# Editing a helical minibinder against an Anoxybacillus TetR regulator

How does a small protein hold on to a helical surface that is oily in the middle and charged along its edges? That was the problem posed by this site on a TetR family transcriptional regulator from Anoxybacillus. Phenylalanines and isoleucines offered greasy surface to bury, while nearby glutamates, an arginine and a lysine needed either partners or water.

The target sequence: MKRERQKKQTRILLQQTALHLFQKQGYEQTTILQITNEAGVAKGTFFNYFRTKEEVLQSVFFSRIESICQKTMNSNNDWHKKSIPYLMS

The starting binder, with three helices: PPAWEGVSEETRRRRAKRLREIFKELREEMQAIMAGKDTPEEREARARRMKELLDELEELWPKVEPSVVREVFEDFARKMQ

Folding the sequences together gives this model.
Amino acid sequence: MKRERQKKQTRILLQQTALHLFQKQGYEQTTILQITNEAGVAKGTFFNYFRTKEEVLQSVFFSRIESICQKTMNSNNDWHKKSIPYLMS
Amino acid sequence: PPAWEGVSEETRRRRAKRLREIFKELREEMQAIMAGKDTPEEREARARRMKELLDELEELWPKVEPSVVREVFEDFARKMQ
């Protein structure tokens, strides 16, 4: 339980840190090392959650799209990401 | 009243059409990045374009009927599988 909650928190932290750096300095200028350093984790920790920087970018953009659309459909429907395997792989 | 009410059918149709176009282009850009065949400059350009599309989406979505937004998003999610 504690380990699973920490894994979820770490994944979210990496996503949010990556988004911040992508917006601040550009996508190509942002390295995995910069992301892990800014997030306060070891570089190897990144690879527990994402295989590549491209996977992080896709994850971040899809989460943004979900957030934008969720406000529109906040009427007890289940449009959430259960049918979006990219974020789960 | 909601921004999607009280407008002409032409305006509603135009907004819905643009919404579908935004999602289609977002899907294409994301798929192209994941294909891994771009130069670094092309990837950066795609990332910038996707940000522009998301900014437009954020402005547009409150002006489109919720049922249309749901339909378009569900189609996008299905095609990203």

Every structure and outcome here was computed, and none was measured. Each design was made from, and compared with, the best one so far, which we will call the template.

## I33R

The I33R substitution reduced predicted affinity for the target. In the binder's first helix, I33 had rested against the target's E54 and L57. Arginine might seem a natural partner for that glutamate, yet the variant could not be placed with confidence. Perhaps a long, charged chain made a poor cover for the leucine.

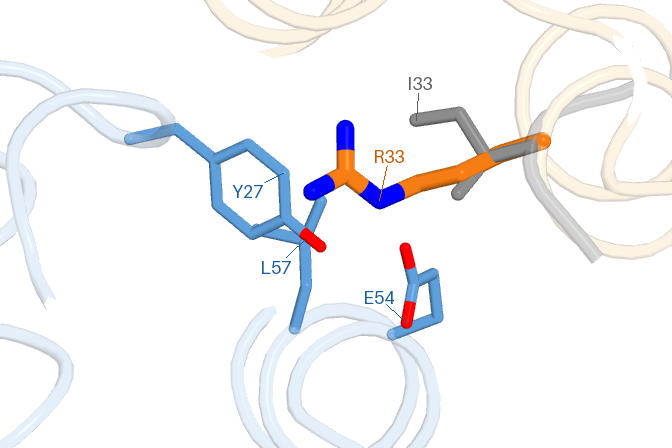
I33R overlaid on the earlier pose, with the old side chain gray, the new one orange, and target Y27, E54 and L57 blue. In every panel, a dashed line is a polar contact in that particular model; the text follows the consensus of the predictions, so the two can differ.

## F73H

For predicted binding, F73H was inconsequential. From the third helix, F73 had reached the target's F62, I65, E66, C69 and W79. Histidine kept C69 and hydrogen-bonded to E66, while binder E58 gained a salt bridge to target K71. These polar gains may have offset the lost greasy contact.

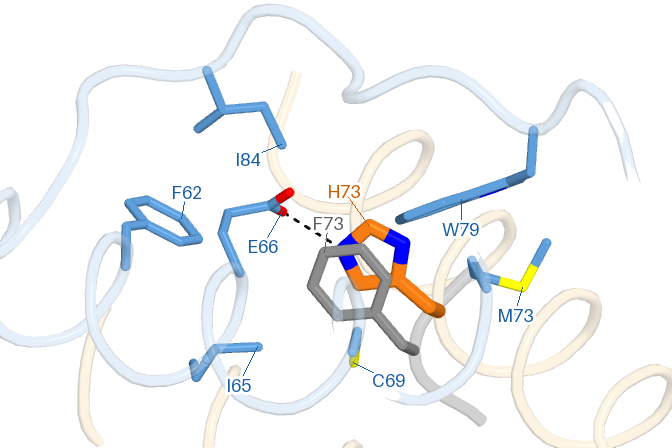
F73H with target F62, I65, E66, C69 and W79.

## E74L

Modeling suggested that, upon E74L, the binder lost affinity. E74, in the third helix, had made no consistent contact with the target, and the leucine variant had no reliable pose. The contacts did not explain this one.

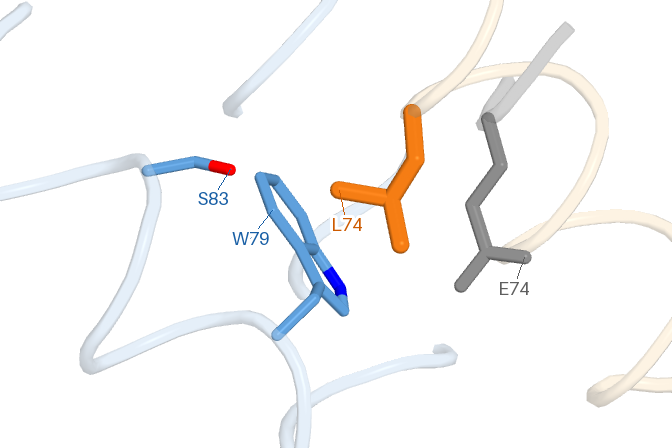
E74L with target W79 and S83.

## F23Y

Set against the template, F23Y was predicted to be worse. F23, in the first helix, had leaned on target I65, and with tyrosine the binding arrangement became uncertain. A hydroxyl is costly to bury without a partner, which may have been the trouble.

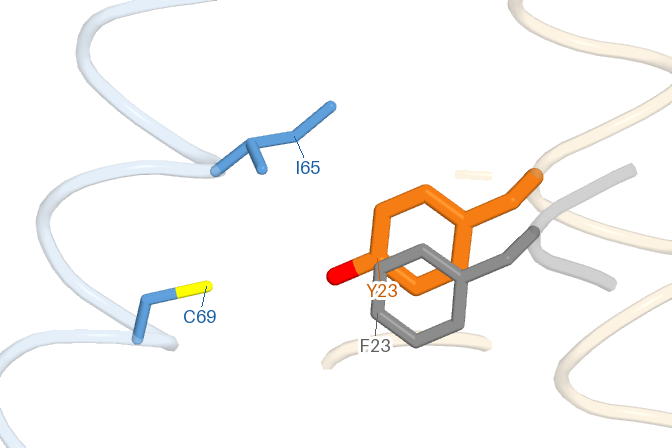
F23Y with target I65 and C69.

## F73V

The F73V substitution was neutral with respect to predicted affinity. Valine gave up most of the ring's partners, keeping target W79 and picking up I84. So, for all its reach, the phenylalanine appeared replaceable.

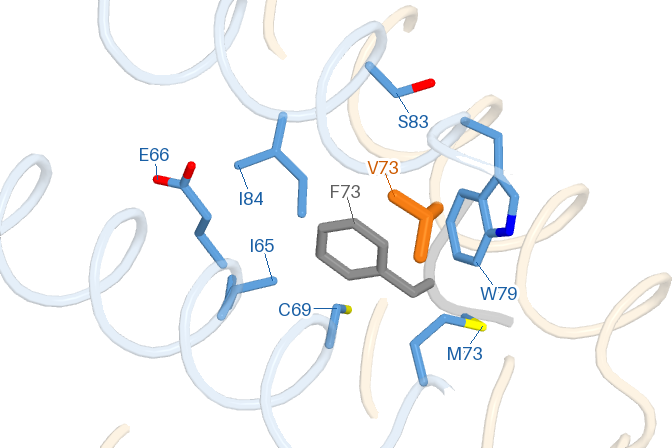
F73V with target I65, C69, W79 and I84.

## F23Y, R43L and P66N

Together, F23Y, R43L and P66N were harmful to predicted binding, and no dependable pose emerged. R43, in the second helix, had lain against target Y27 and formed a salt bridge with E28, which leucine cannot do. P66, in the third, had touched target T72. Since F23Y had already hurt on its own, we could not blame either companion.

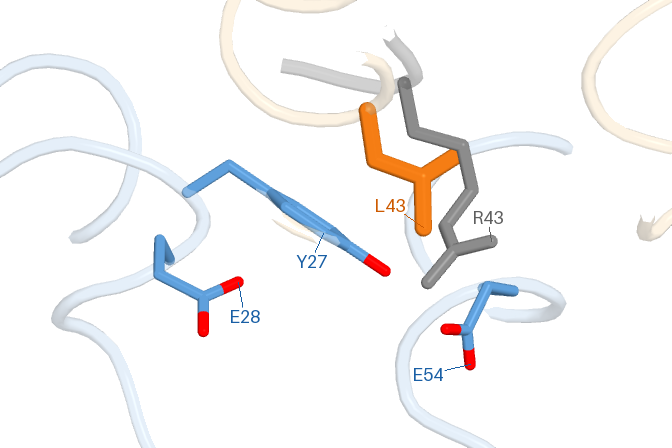
R43L with target Y27, E28 and E54.

## M30S

Upon M30S, the modeled binder lost affinity. The methionine had stretched from the first helix to the target's Q58 and F62. Serine, short and polar, probably could not fill that space, and the complex was no longer confidently predicted.

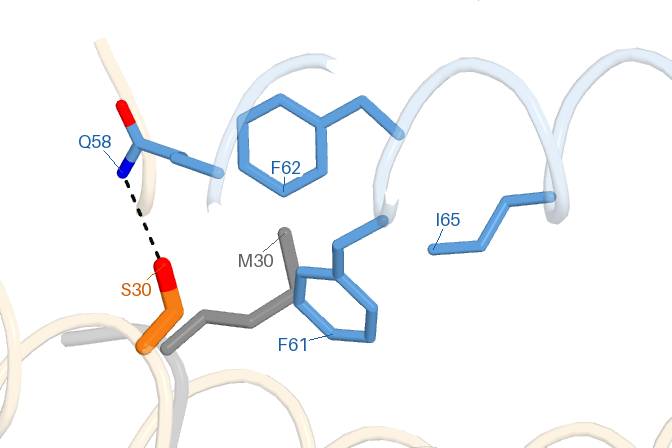
M30S with target Q58, F61, F62 and I65.

## V69A

Compared with the template, V69A was predicted to be far better. V69, in the third helix, had touched the target's C69 and T72, whereas alanine made no lasting contact. Why would less side chain help?

Look at the rest of the binder. M30 and I33 now reached target F61, and E58 paired with target K71, although E44 let go of target G26 and Y27. Removing bulk may have let the helices settle more comfortably. The same gains had accompanied the neutral F73H, however, so they could not be the whole explanation. This design became the template.

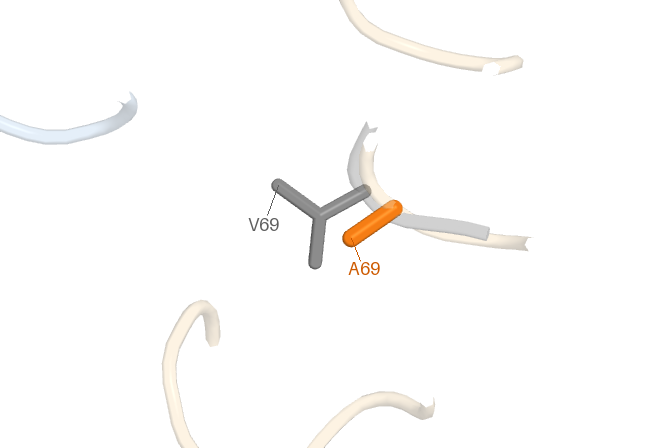
V69A, with the old binder overlaid on the variant's pose and no target residue near enough to draw.

## M34R

The M34R substitution left predicted affinity about the same. In the first helix, arginine kept methionine's contacts with target E55 and Q58 and added a salt bridge to E55. It also approached target R51, so attraction and repulsion may have canceled.

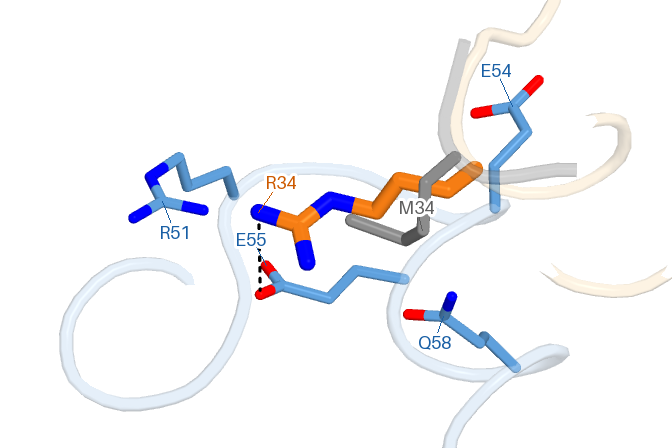
M34R with target R51, E54, E55 and Q58.

## F23M, E44Y and A77I

For predicted binding, F23M with E44Y and A77I was harmful. Methionine only grazed target I65, which phenylalanine had covered, and position 44 made no regular contact before or after. In the third helix, isoleucine reached target F62 and Y86, where alanine had just brushed F62. The weaker hold on I65 was a plausible cause, though it was not isolated.

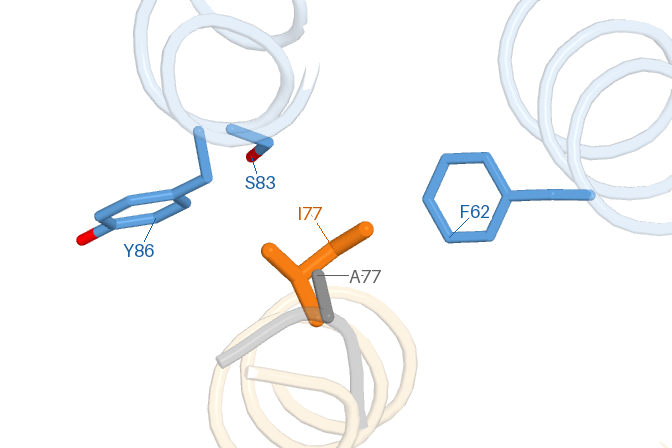
A77I with target F62, S83 and Y86.

## M50A, L57Q and E58R

Modeling suggested that M50A, L57Q and E58R, all in the second helix, together cost affinity. Binder M50 had covered target F61, binder L57 had met target I68, and binder E58 had bridged to target R64 and K71.

The variant sat in a different pose. Its A50 skimmed target C69, its Q57 met F62, and its R58 paired with E66 while approaching the like-charged R11. Reversing a charge and giving up greasy side chains probably undermined the old arrangement, but we could not apportion the loss.

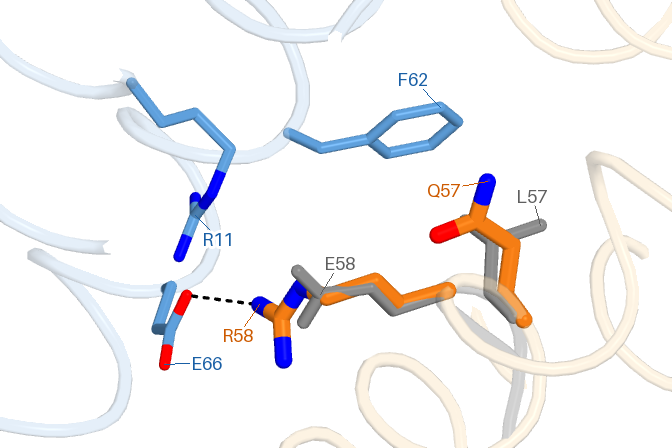
E58R and L57Q with target R11, F62 and E66, the old binder overlaid on the variant's pose.

## I33V

Against the template, I33V came out equivalent in the prediction. Valine lost target F61 but kept E54 and L57. Unlike arginine, it preserved a compact, nonpolar side chain, which seemed to be enough.

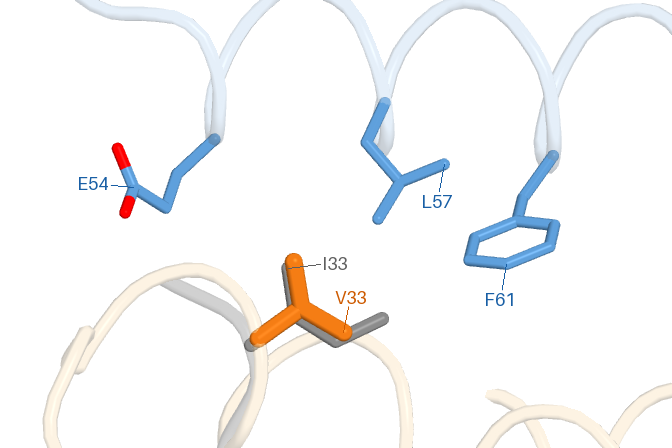
I33V with target E54, L57 and F61.

## I33V, E44H and R48Q

The I33V, E44H and R48Q substitutions were jointly neutral for predicted affinity. This time valine held only target L57. Binder positions 44 and 48, in the second helix, had no persistent target contact before or after, consistent with their tolerance here.

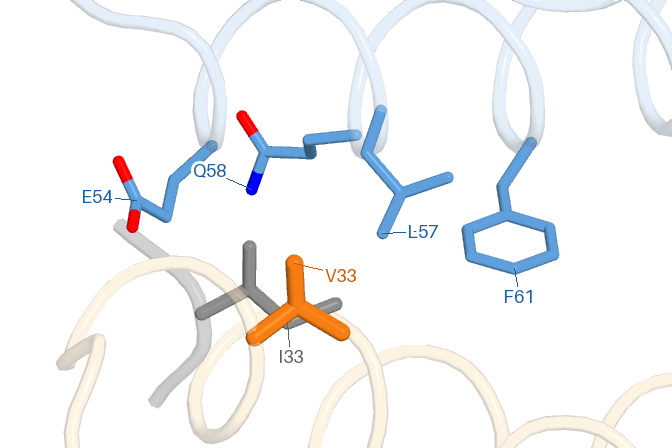
I33V with target E54, L57, Q58 and F61.

## F23A, I33R and R48L

For predicted binding, F23A with I33R and R48L was very harmful, leaving no trustworthy pose. Alanine removed the ring that had met target I65, and arginine replaced the cover for target L57 and F61. Binder R48 had no regular partner to lose. I33R had hurt alone earlier, and a cavity at position 23 may have compounded it.

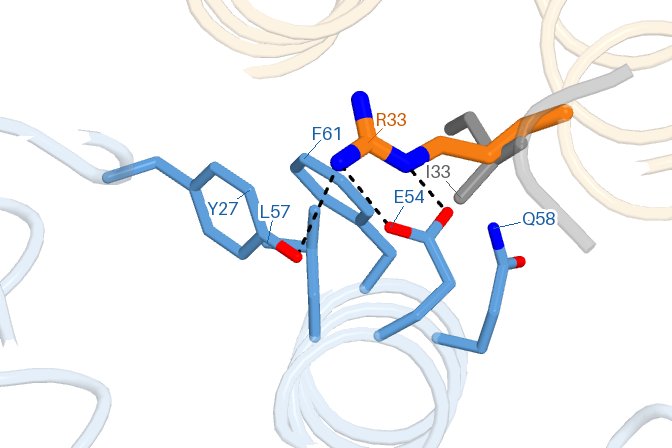
I33R with target Y27, E54, L57, Q58 and F61.

## K51L

Upon K51L, the binder was predicted to gain affinity. The lysine, in the second helix, had made no sustained target contact, but leucine settled against target F61, plausibly shielding more of that ring from water. Binder E44 also regained target G26 and Y27, including a hydrogen bond to the Y27 backbone, while binder L26, I33 and M34 each gave up a contact. This design became the template.

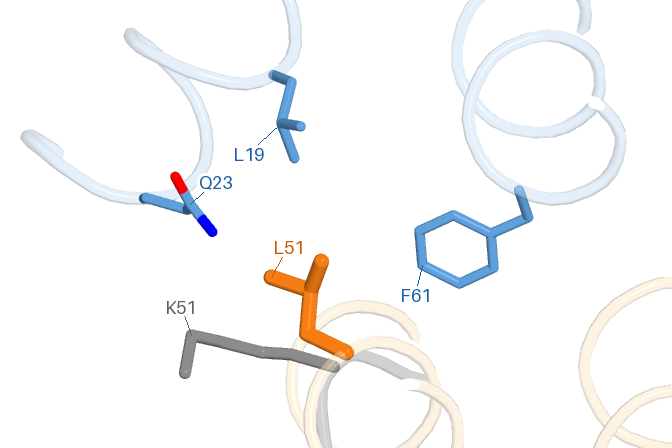
K51L with target L19, Q23 and F61, the old binder overlaid on the variant's pose.

## M50I, W61V and E74M

Relative to the template, M50I with W61V and E74M was predicted to be better. Isoleucine kept methionine's contact with target F61. Binder W61, in the second helix, had spread over target I68, C69, T72 and M73 and hydrogen-bonded to T72; valine retained only nonpolar contact with I68 and T72. M74 brushed target S83, where glutamate had had no partner.

Trimming the tryptophan may have eased the fit, but no edit was tested alone. All three were carried forward.

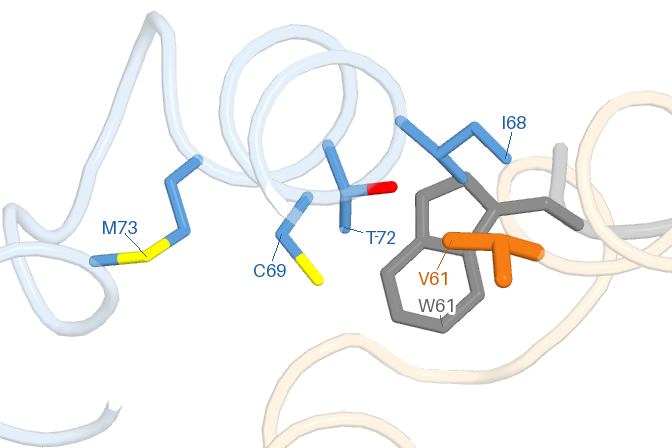
W61V with target I68, C69, T72 and M73.

## What this target wanted

The best design combined V69A, K51L, M50I, W61V and E74M. It had a confidently modeled interface and was predicted to be far better than the start.

Its sequence: PPAWEGVSEETRRRRAKRLREIFKELREEMQAIMAGKDTPEEREARARRILELLDELEELVPKVEPSVAREVFMDFARKMQ

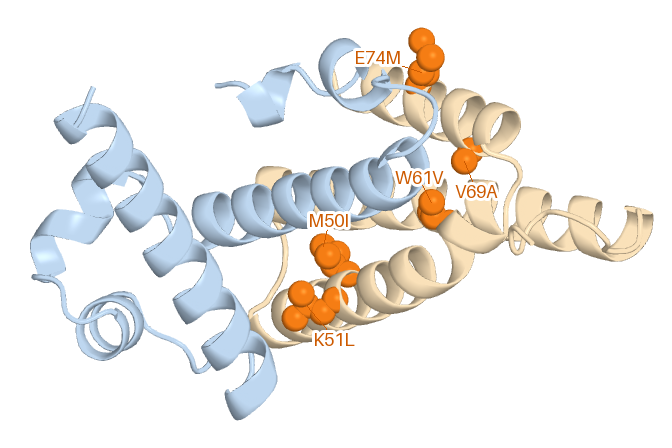
The final complex, with the target pale blue, the binder pale orange, and side chains that differ from the start as orange spheres.

The predictions favored a nonpolar face over the target's L57, F61, F62, I65 and I68, supplied by binder positions 26, 30, 33, 50, 54, 57, 73, 76 and 80. Methionine suited position 30, and isoleucine or valine suited 33, while 73 was forgiving. Phenylalanine at 23 and leucine at 51 were also preferred, though neither kept a clear target contact in the final model.

Near target C69 and T72, the predictions favored less bulk: alanine at binder position 69 and, less certainly, valine at 61. At the edges, the best design matched charges, with binder R43 facing target E28, binder D55 and E58 facing R64, and that same E58 reaching K71.

The edits to avoid, by these predictions, were polar replacements at binder positions 23, 30 and 33, leucine at 74, and probably a positive charge at 58. More contacts did not by themselves make a better design, and the standout single edit was one that removed side-chain bulk.